Interface mutations in a minibinder against a Halorhabdus membrane lipoprotein

The target is a membrane lipoprotein from Halorhabdus, possibly represented here by a single domain. Its sequence is: MDAAISRRTLLAVAGSGALAGLSGCLAEGNPAETETTLSLTDTATGETRTPVKNEEVSLGRLEYYYFEFSLDGPTEVSYQVDVVRGDPIHSYLVTPEEYEILAEEESGFEAIEGSIVEETYSGTATVSLDSGDYRLIIVNTNADVLPENA

The site spans several strands, an adjoining helix and nearby loops, and mixes hydrophobic and acidic side chains. The starting minibinder has 75 residues: SKRFWMFRGEIPIEYEGRINILKAFHAAEHPDGSFTLLYIIEEPSGEERFIRRELSAEEFERFLEEVRRERRALR

Modelled complex:
């Protein structure tokens, strides 16, 4: 099931980009091919939901993607992000207030303590959160460029 | 690192004595007050460069001020 979809996706990427579009791509870097799972466990009942399950996202350098979710009460939030190929990533959770700051782009935003995964190919985090709206952000933070030009 | 910045766009920025186009950046604040800045610029030739810098707080603030100034000028 997933293997068949993955093979089709791989063939489509190879057919659309790798064989026909080969040109001097040394400056482009490698997209981060990521897979994300987000699990929510109600701390009162112990019930678990998985609103994001093995979701695949391809991120070019400094591109980001987010998953939104809402909590009705005290919840243990756990996520796993894996880079199946390409560049490493950062990931973290933000509140709606901090997302508003992100949209302004100039002020900086504060990630939820304990939710941060930095420069990794495989990361997990677990935090306890109250009711509210949240975003899980994943960003390609490719660090393979040498600093000889800085 | 506790605070982060993300930007995507096209604004002029000075790099190595020339005006380039800043396409994107990500920054992370560290507990010691320093910053890791990652950014992509497009040179006048059209070539993109990916650059990593380790900055003091003062250096990062100057970078942010340049970004803010240029964004206001573009309207």
């Amino acid at each position: 099931m997933d293997a068949a979809i993955s093979r089709r996706t791989l063939l489509a990427v190879a057919g659309s980009g790798a064989l026909a579009g080969l040109s001097g791509c040394l400056a482009e870097g490698n997209p981060a091919e990521t897979e994300t799972t987000l699990s929510l466990t109600d701390t009162a009942t112990g019930e678990t939901r998985t609103p994001v399950k093995n979701e695949e996202v391809s991120l070019g350098r400094l591109e980001y993607y987010y998953f939104e979710f809402s909590l009705d009460g005290p919840t243990e939030v756990s996520y796993q992000v894996d880079v199946v190929r390409g560049d490493p990533i950062h990931s973290y959770l933000v509140t709606p207030e901090e997302y508003e700051i992100l949209a302004e782009e100039e002020s900086g935003f504060e990630a939820i303590e304990g939710s941060i995964v930095e420069e990794t190919y495989s990361g997990t985090a677990t935090v306890s959160l109250d009711s509210g709206d949240y975003r899980l952000i994943i960003v390609n933070t490719n660090a393979d460029v040498l600093p000889e030009n800085a | 690192s506790k605070r982060f910045w993300m930007f995507r766009g096209e604004i002029p920025i000075e790099y190595e004595g020339r005006i380039n186009i800043l396409k994107a950046f990500h920054a992370a604040e560290h507990p010691d007050g320093s910053f890791t800045l990652l950014y992509i610029i497009e040179e006048p030739s059209g070539e993109e460069r990916f650059i990593r810098r380790e900055l003091s707080a003062e250096e990062f603030e100057r970078f942010l001020e340049e970004v803010r100034r240029e964004r206001r000028a573009l309207r």

Every structure and outcome below reflects a computed view of the interface, not a laboratory measurement. Each step mutates the best design so far, called the template. Initially, the binder's first strand runs along the target loop around Phe109, while its third, fourth and fifth strands cover target Leu62 and Thr141.

Step 1 makes R68A, and predicted affinity appears about the same as the template's. Arg68, in the binder's helix, rests against target Glu106, whereas alanine only grazes it and the binder shifts. The long, positive side chain seems dispensable in this design, which remains the template.

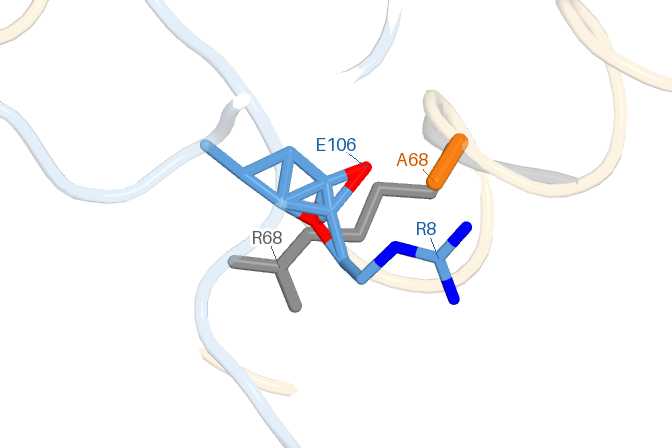
R68A near target Arg8 and Glu106, with the old binder overlaid on the new pose, the old side chain gray, the new one orange and target residues blue. Only one of the repeated predictions is pictured each time, with dashes for its possible hydrogen bonds; the text goes by what most predictions agree on, which may be fewer bonds.

Should the binder carry S1H+E47R, as in step 2, its affinity is predicted to rise. Binder position 1, previously free, now brushes target Ile116, while position 47 in the fifth strand has no lasting contact before or after. The binder repositions: its Phe7 meets target Glu105 and its Arg8 forms a backbone hydrogen bond with that residue, while hydrogen bonds to target Ala111 and Ser107 are lost. Replacing a negative charge with a positive one may suit this acidic site, but neither mutation is tested alone. Both enter the template.

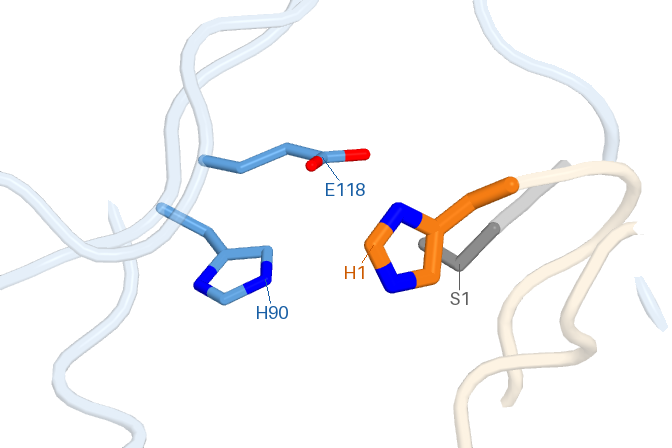
S1H with target His90 and Glu118.

Step 3 assesses L38K, whose modelled binding is far weaker than the template's. Leu38, in the binder's fourth strand, lies against target Leu62 and Thr141. Lysine gains a salt bridge to target Glu119 and a hydrogen bond to the Thr141 backbone, but leaves Leu62 as the pose changes. These polar links apparently cannot replace hydrophobic packing, and leucine is kept.

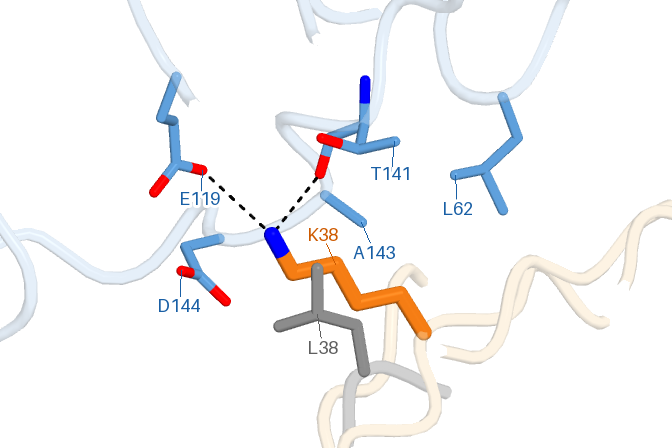
L38K with target Leu62, Glu119 and Thr141.

Step 4 introduces Y15E+G17D, and computed affinity seems unchanged. Neither binder position, in the second strand and a loop respectively, steadily touches the target in either form. Contacts appear elsewhere, including a salt bridge from binder Arg71 to target Glu105, without evident benefit. The pair is not adopted.

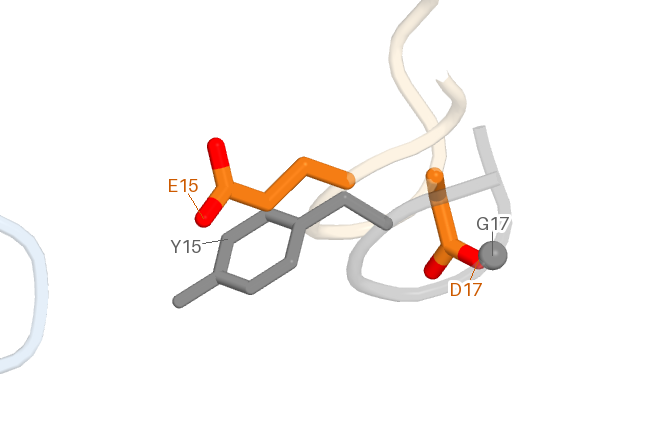
Y15E+G17D, with no target residue close enough to be drawn.

With H1S+W5Y in step 5, affinity is expected to hold steady. The restored binder Ser1 hydrogen-bonds to target Glu110, and tyrosine in the first strand covers target Ser107 and Gly108 as tryptophan does. This suggests that histidine is not essential to the gain in step 2. The template stays as it is.

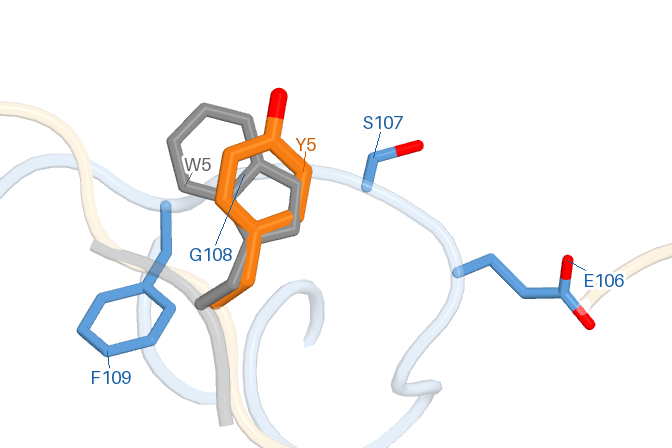
W5Y with target Ser107, Gly108 and Phe109.

Step 6 examines L38A+R47E, for which predicted binding is much weaker than the template's. Binder Ala38 scarcely reaches target Leu62 and Thr141, and position 47 still has no stable partner. The binder moves, and its Phe7, Arg8 and Arg71 lose contacts with target Glu105. Lost leucine packing would agree with step 3, although the charge reversal may also contribute. Both mutations are dropped.

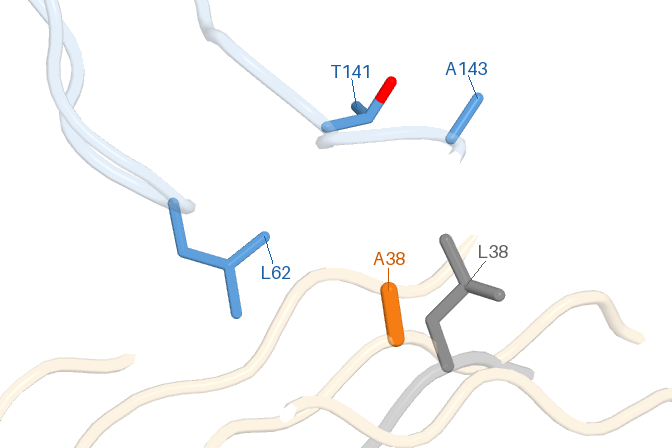
L38A with target Leu62, Thr141 and Ala143.

Step 7 makes R8V, and modelled affinity appears far lower. Arg8, in the binder's first strand, touches target Gly24 and has a backbone hydrogen bond with target Glu105; valine maintains neither. Binder Arg75 also loses its salt bridge to target Glu106, although binder Arg71 gains one to Glu105. A short, branched side chain probably lacks the reach and polarity useful here, so arginine stays.

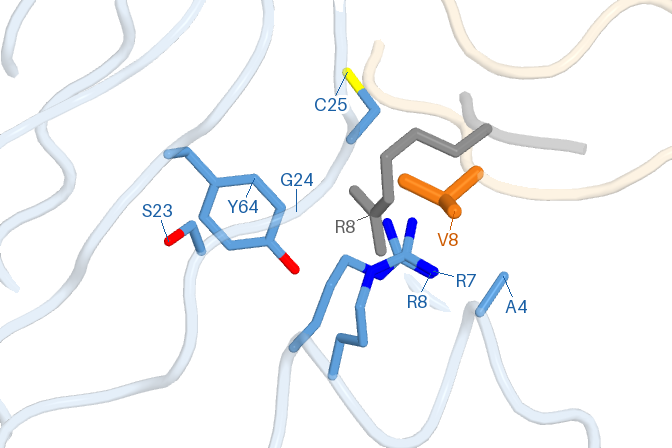
R8V with target Ser23, Gly24, Cys25 and Tyr64.

If the binder takes A24K+R71L, as in step 8, its affinity is predicted to fall sharply. In the third strand, lysine keeps alanine's contact with target Leu62 and adds a salt bridge to target Glu63. In the helix, leucine forfeits arginine's hydrogen bonds to the target backbone at Glu104 and Glu105 and its salt bridge to Glu106. The pose also shifts. Either the lost polar links or added bulk and charge beside Leu62 could be responsible, and neither mutation is kept.

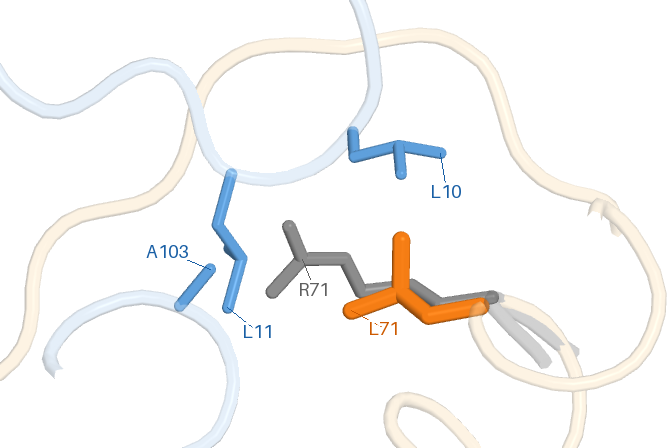
R71L near target Leu10, Leu11 and Ala103, with the old binder overlaid on the new pose.

Step 9 assesses F4Y+W5Y, whose computed binding is on par with the template's. Like phenylalanine, binder Tyr4 sits against target Tyr92 and Phe109 and pairs with the Phe109 backbone, but it trades contact with target Ile116 for a hydrogen bond to Glu118. Binder Tyr5 again covers target Ser107 and Gly108. Retaining aromatic rings seems sufficient at these first-strand positions, and the template is unchanged.

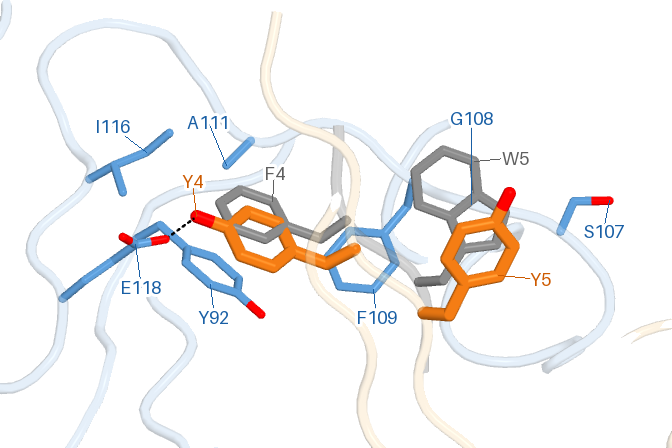
F4Y+W5Y with target Tyr92, Ser107, Gly108, Phe109 and Glu118.

Step 10 introduces H1I+R68K, and predicted affinity seems much lower. Binder position 1 exchanges a glancing contact with target Ile116 for packing against Glu118. Binder Lys68 touches target Glu106 but lacks arginine's hydrogen bond to its backbone. As the binder shifts, its Met6 leaves target Val139 and its Arg71 loses a hydrogen bond to target Glu105. Since alanine is tolerated at position 68 in the starting design, the loss cannot simply be assigned to removing arginine. The pair is discarded.

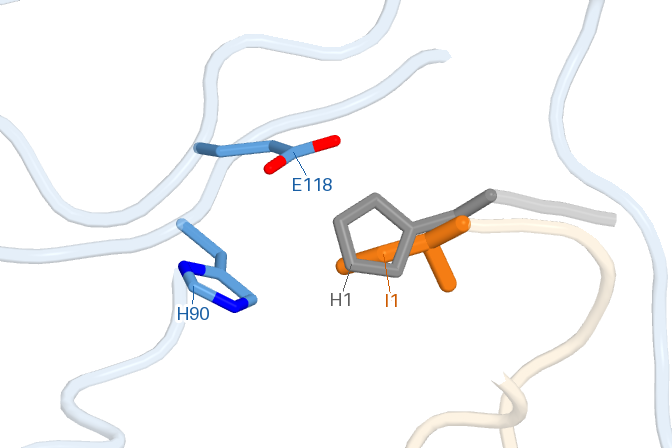
H1I with target His90 and Glu118.

Given W5Y+E48K in step 11, affinity is expected to fall. Binder Tyr5 preserves tryptophan's contacts. In the binder's fifth strand, Glu48 skims target Leu26 and Glu28, and lysine skims only Leu26. Links from binder Phe7 to target Glu105 and from binder Arg75 to target Glu106 disappear. Earlier tolerance of W5Y points toward E48K, though its faint contacts do not explain the decline. The template is retained.

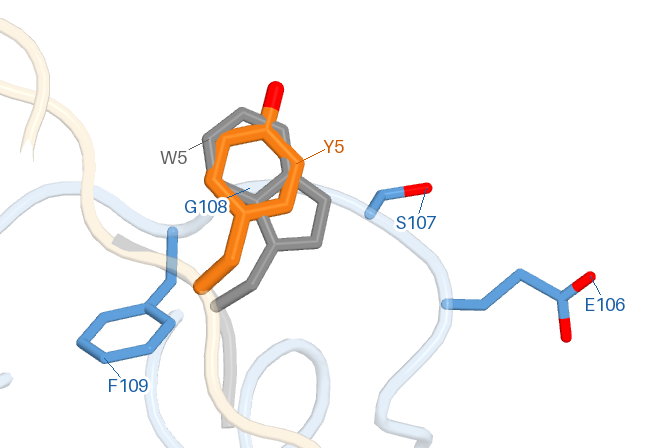
W5Y beside target residues Glu106 to Phe109.

Step 12 examines F4V+M6K, for which modelled binding is far weaker. In the template, binder Phe4 and Met6 together cover target Tyr64, Tyr92, Phe109, Ile116 and Val139. The variant cannot be placed reliably, so its contacts are unknown. Removing a ring and pressing a charge into this hydrophobic patch are both plausible causes, and neither mutation goes forward.

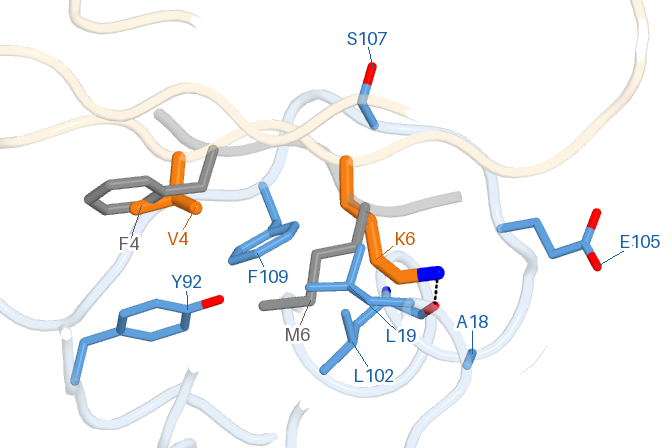
F4V+M6K with target Tyr92, Leu102, Glu105 and Phe109.

Step 13 makes H26Y, and predicted affinity appears higher than the template's. His26, in the binder's third strand, lies on target Val139 and Thr141. Tyrosine preserves that packing and adds hydrogen bonds to target His90 and Tyr92. Its longer reach probably brings a hydroxyl to these polar partners while the ring stays seated. H26Y joins S1H+E47R in the template.

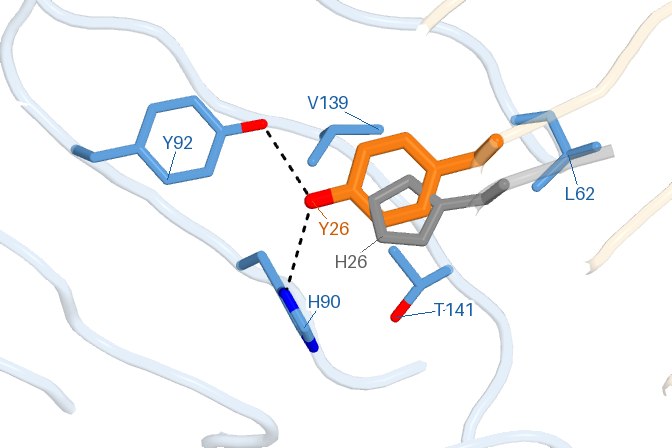
H26Y with target His90, Tyr92, Val139 and Thr141.

Should the binder carry F4Y+A28P, as in step 14, its computed affinity stays about level. Binder Tyr4 again exchanges target Ile116 for a hydrogen bond to Glu118. Proline in the third strand reaches target His90, where alanine has no steady contact. The added contacts bring no clear advantage, and the pair is left out.

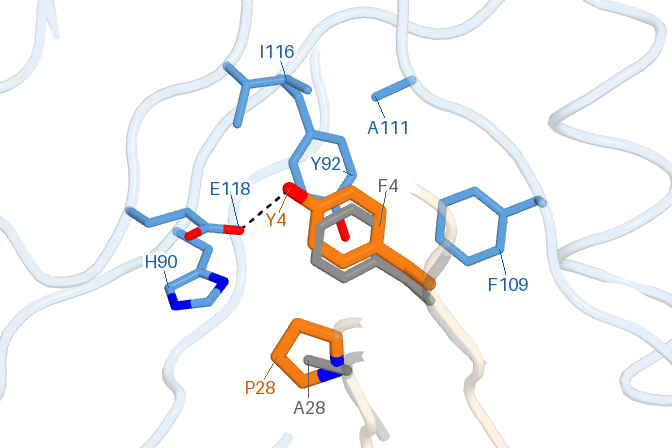
F4Y+A28P with target His90, Tyr92, Phe109 and Glu118.

Step 15 assesses F4Y+F7Y, whose predicted binding roughly matches the template's. Binder Tyr4 now bonds to target Glu118 without giving up Ile116, and binder Tyr7 leans on target Glu105 as phenylalanine does. Binder Phe50 loses touch with target Val145. The new hydrogen bond may merely replace bonds to water, and the template stands.

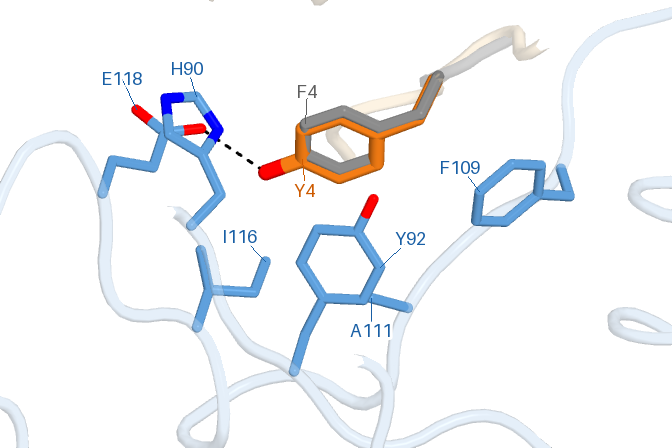
F4Y with target Tyr92, Phe109, Ile116 and Glu118.

With R8I+Y26F in step 16, affinity is expected to drop steeply. In the template, binder Arg8 hydrogen-bonds with the target's Leu62 backbone and with Glu105, while binder Tyr26 bonds to target His90 and Tyr92. Neither new side chain can form such bonds, and no dependable pose emerges. The result agrees with steps 7 and 13, but the two effects cannot be separated. Both mutations are rejected.

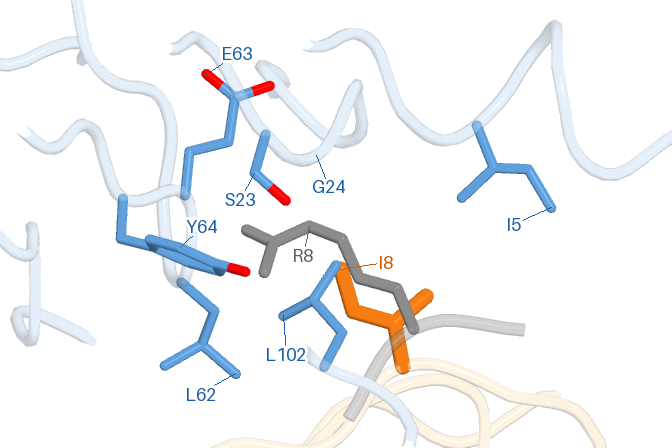
R8I with target Gly24, Leu62, Glu63 and Tyr64.

Step 17 makes W5Y alone, and modelled affinity seems about the same. Tyrosine lies over target Ser107 and Gly108 just as tryptophan does, although binder Phe7 loses target Glu105. Either flat ring apparently suits this stretch of loop, which further implicates E48K in step 11. The template keeps tryptophan.

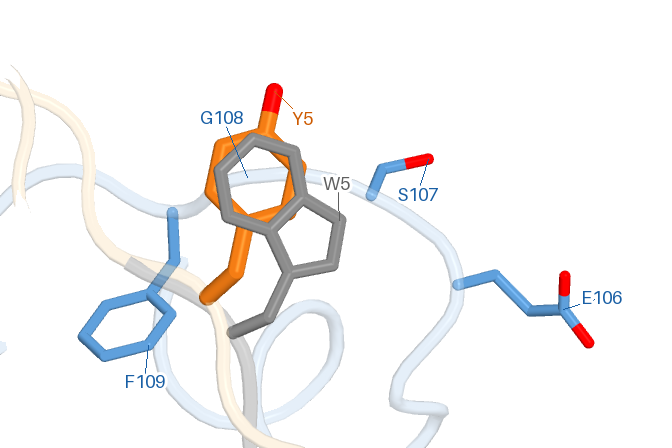
W5Y with target Glu106, Ser107, Gly108 and Phe109.

The best design overall carries S1H+E47R+H26Y. Its interface is modelled with confidence, and it is predicted to bind far better than the starting design. Its sequence is: HKRFWMFRGEIPIEYEGRINILKAFYAAEHPDGSFTLLYIIEEPSGRERFIRRELSAEEFERFLEEVRRERRALR

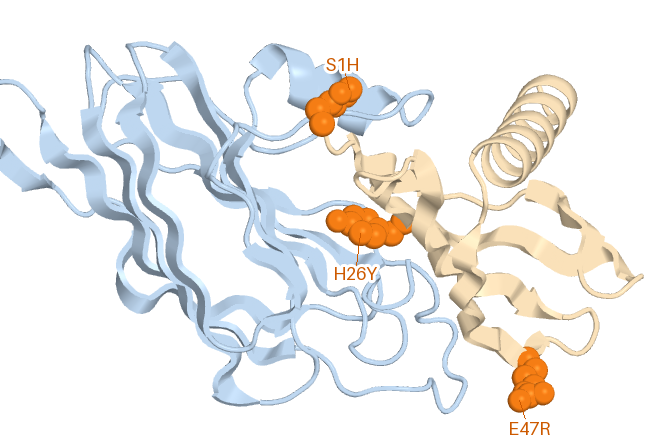
The final complex, with the target pale blue, the binder pale orange and side chains that differ from the start as orange spheres.

For this target, the predictions favor a hydrophobic center bordered by polar links. On the binder's first strand, that means phenylalanine or tyrosine at position 4 against target Tyr92 and Phe109, tryptophan or tyrosine at 5, a nonpolar residue such as methionine at 6, and arginine at 8. Across the sheet, they favor binder Leu38 against target Leu62 and Thr141, and binder Tyr26 reaching target His90 and Tyr92. Binder Ile40 and Phe50 also cover target Leu62 but are never varied. Arginine at binder positions 47 and 71 may help, though that evidence comes from paired mutations. The predictions argue against lysine at 38 and branched hydrophobic residues at 8. Less certainly, they disfavor small side chains at 4 and 38, lysine at 6, 24 or 48, and the H1I+R68K combination. An extra salt bridge or hydrogen bond is not in itself a predicted gain, particularly when it costs existing packing.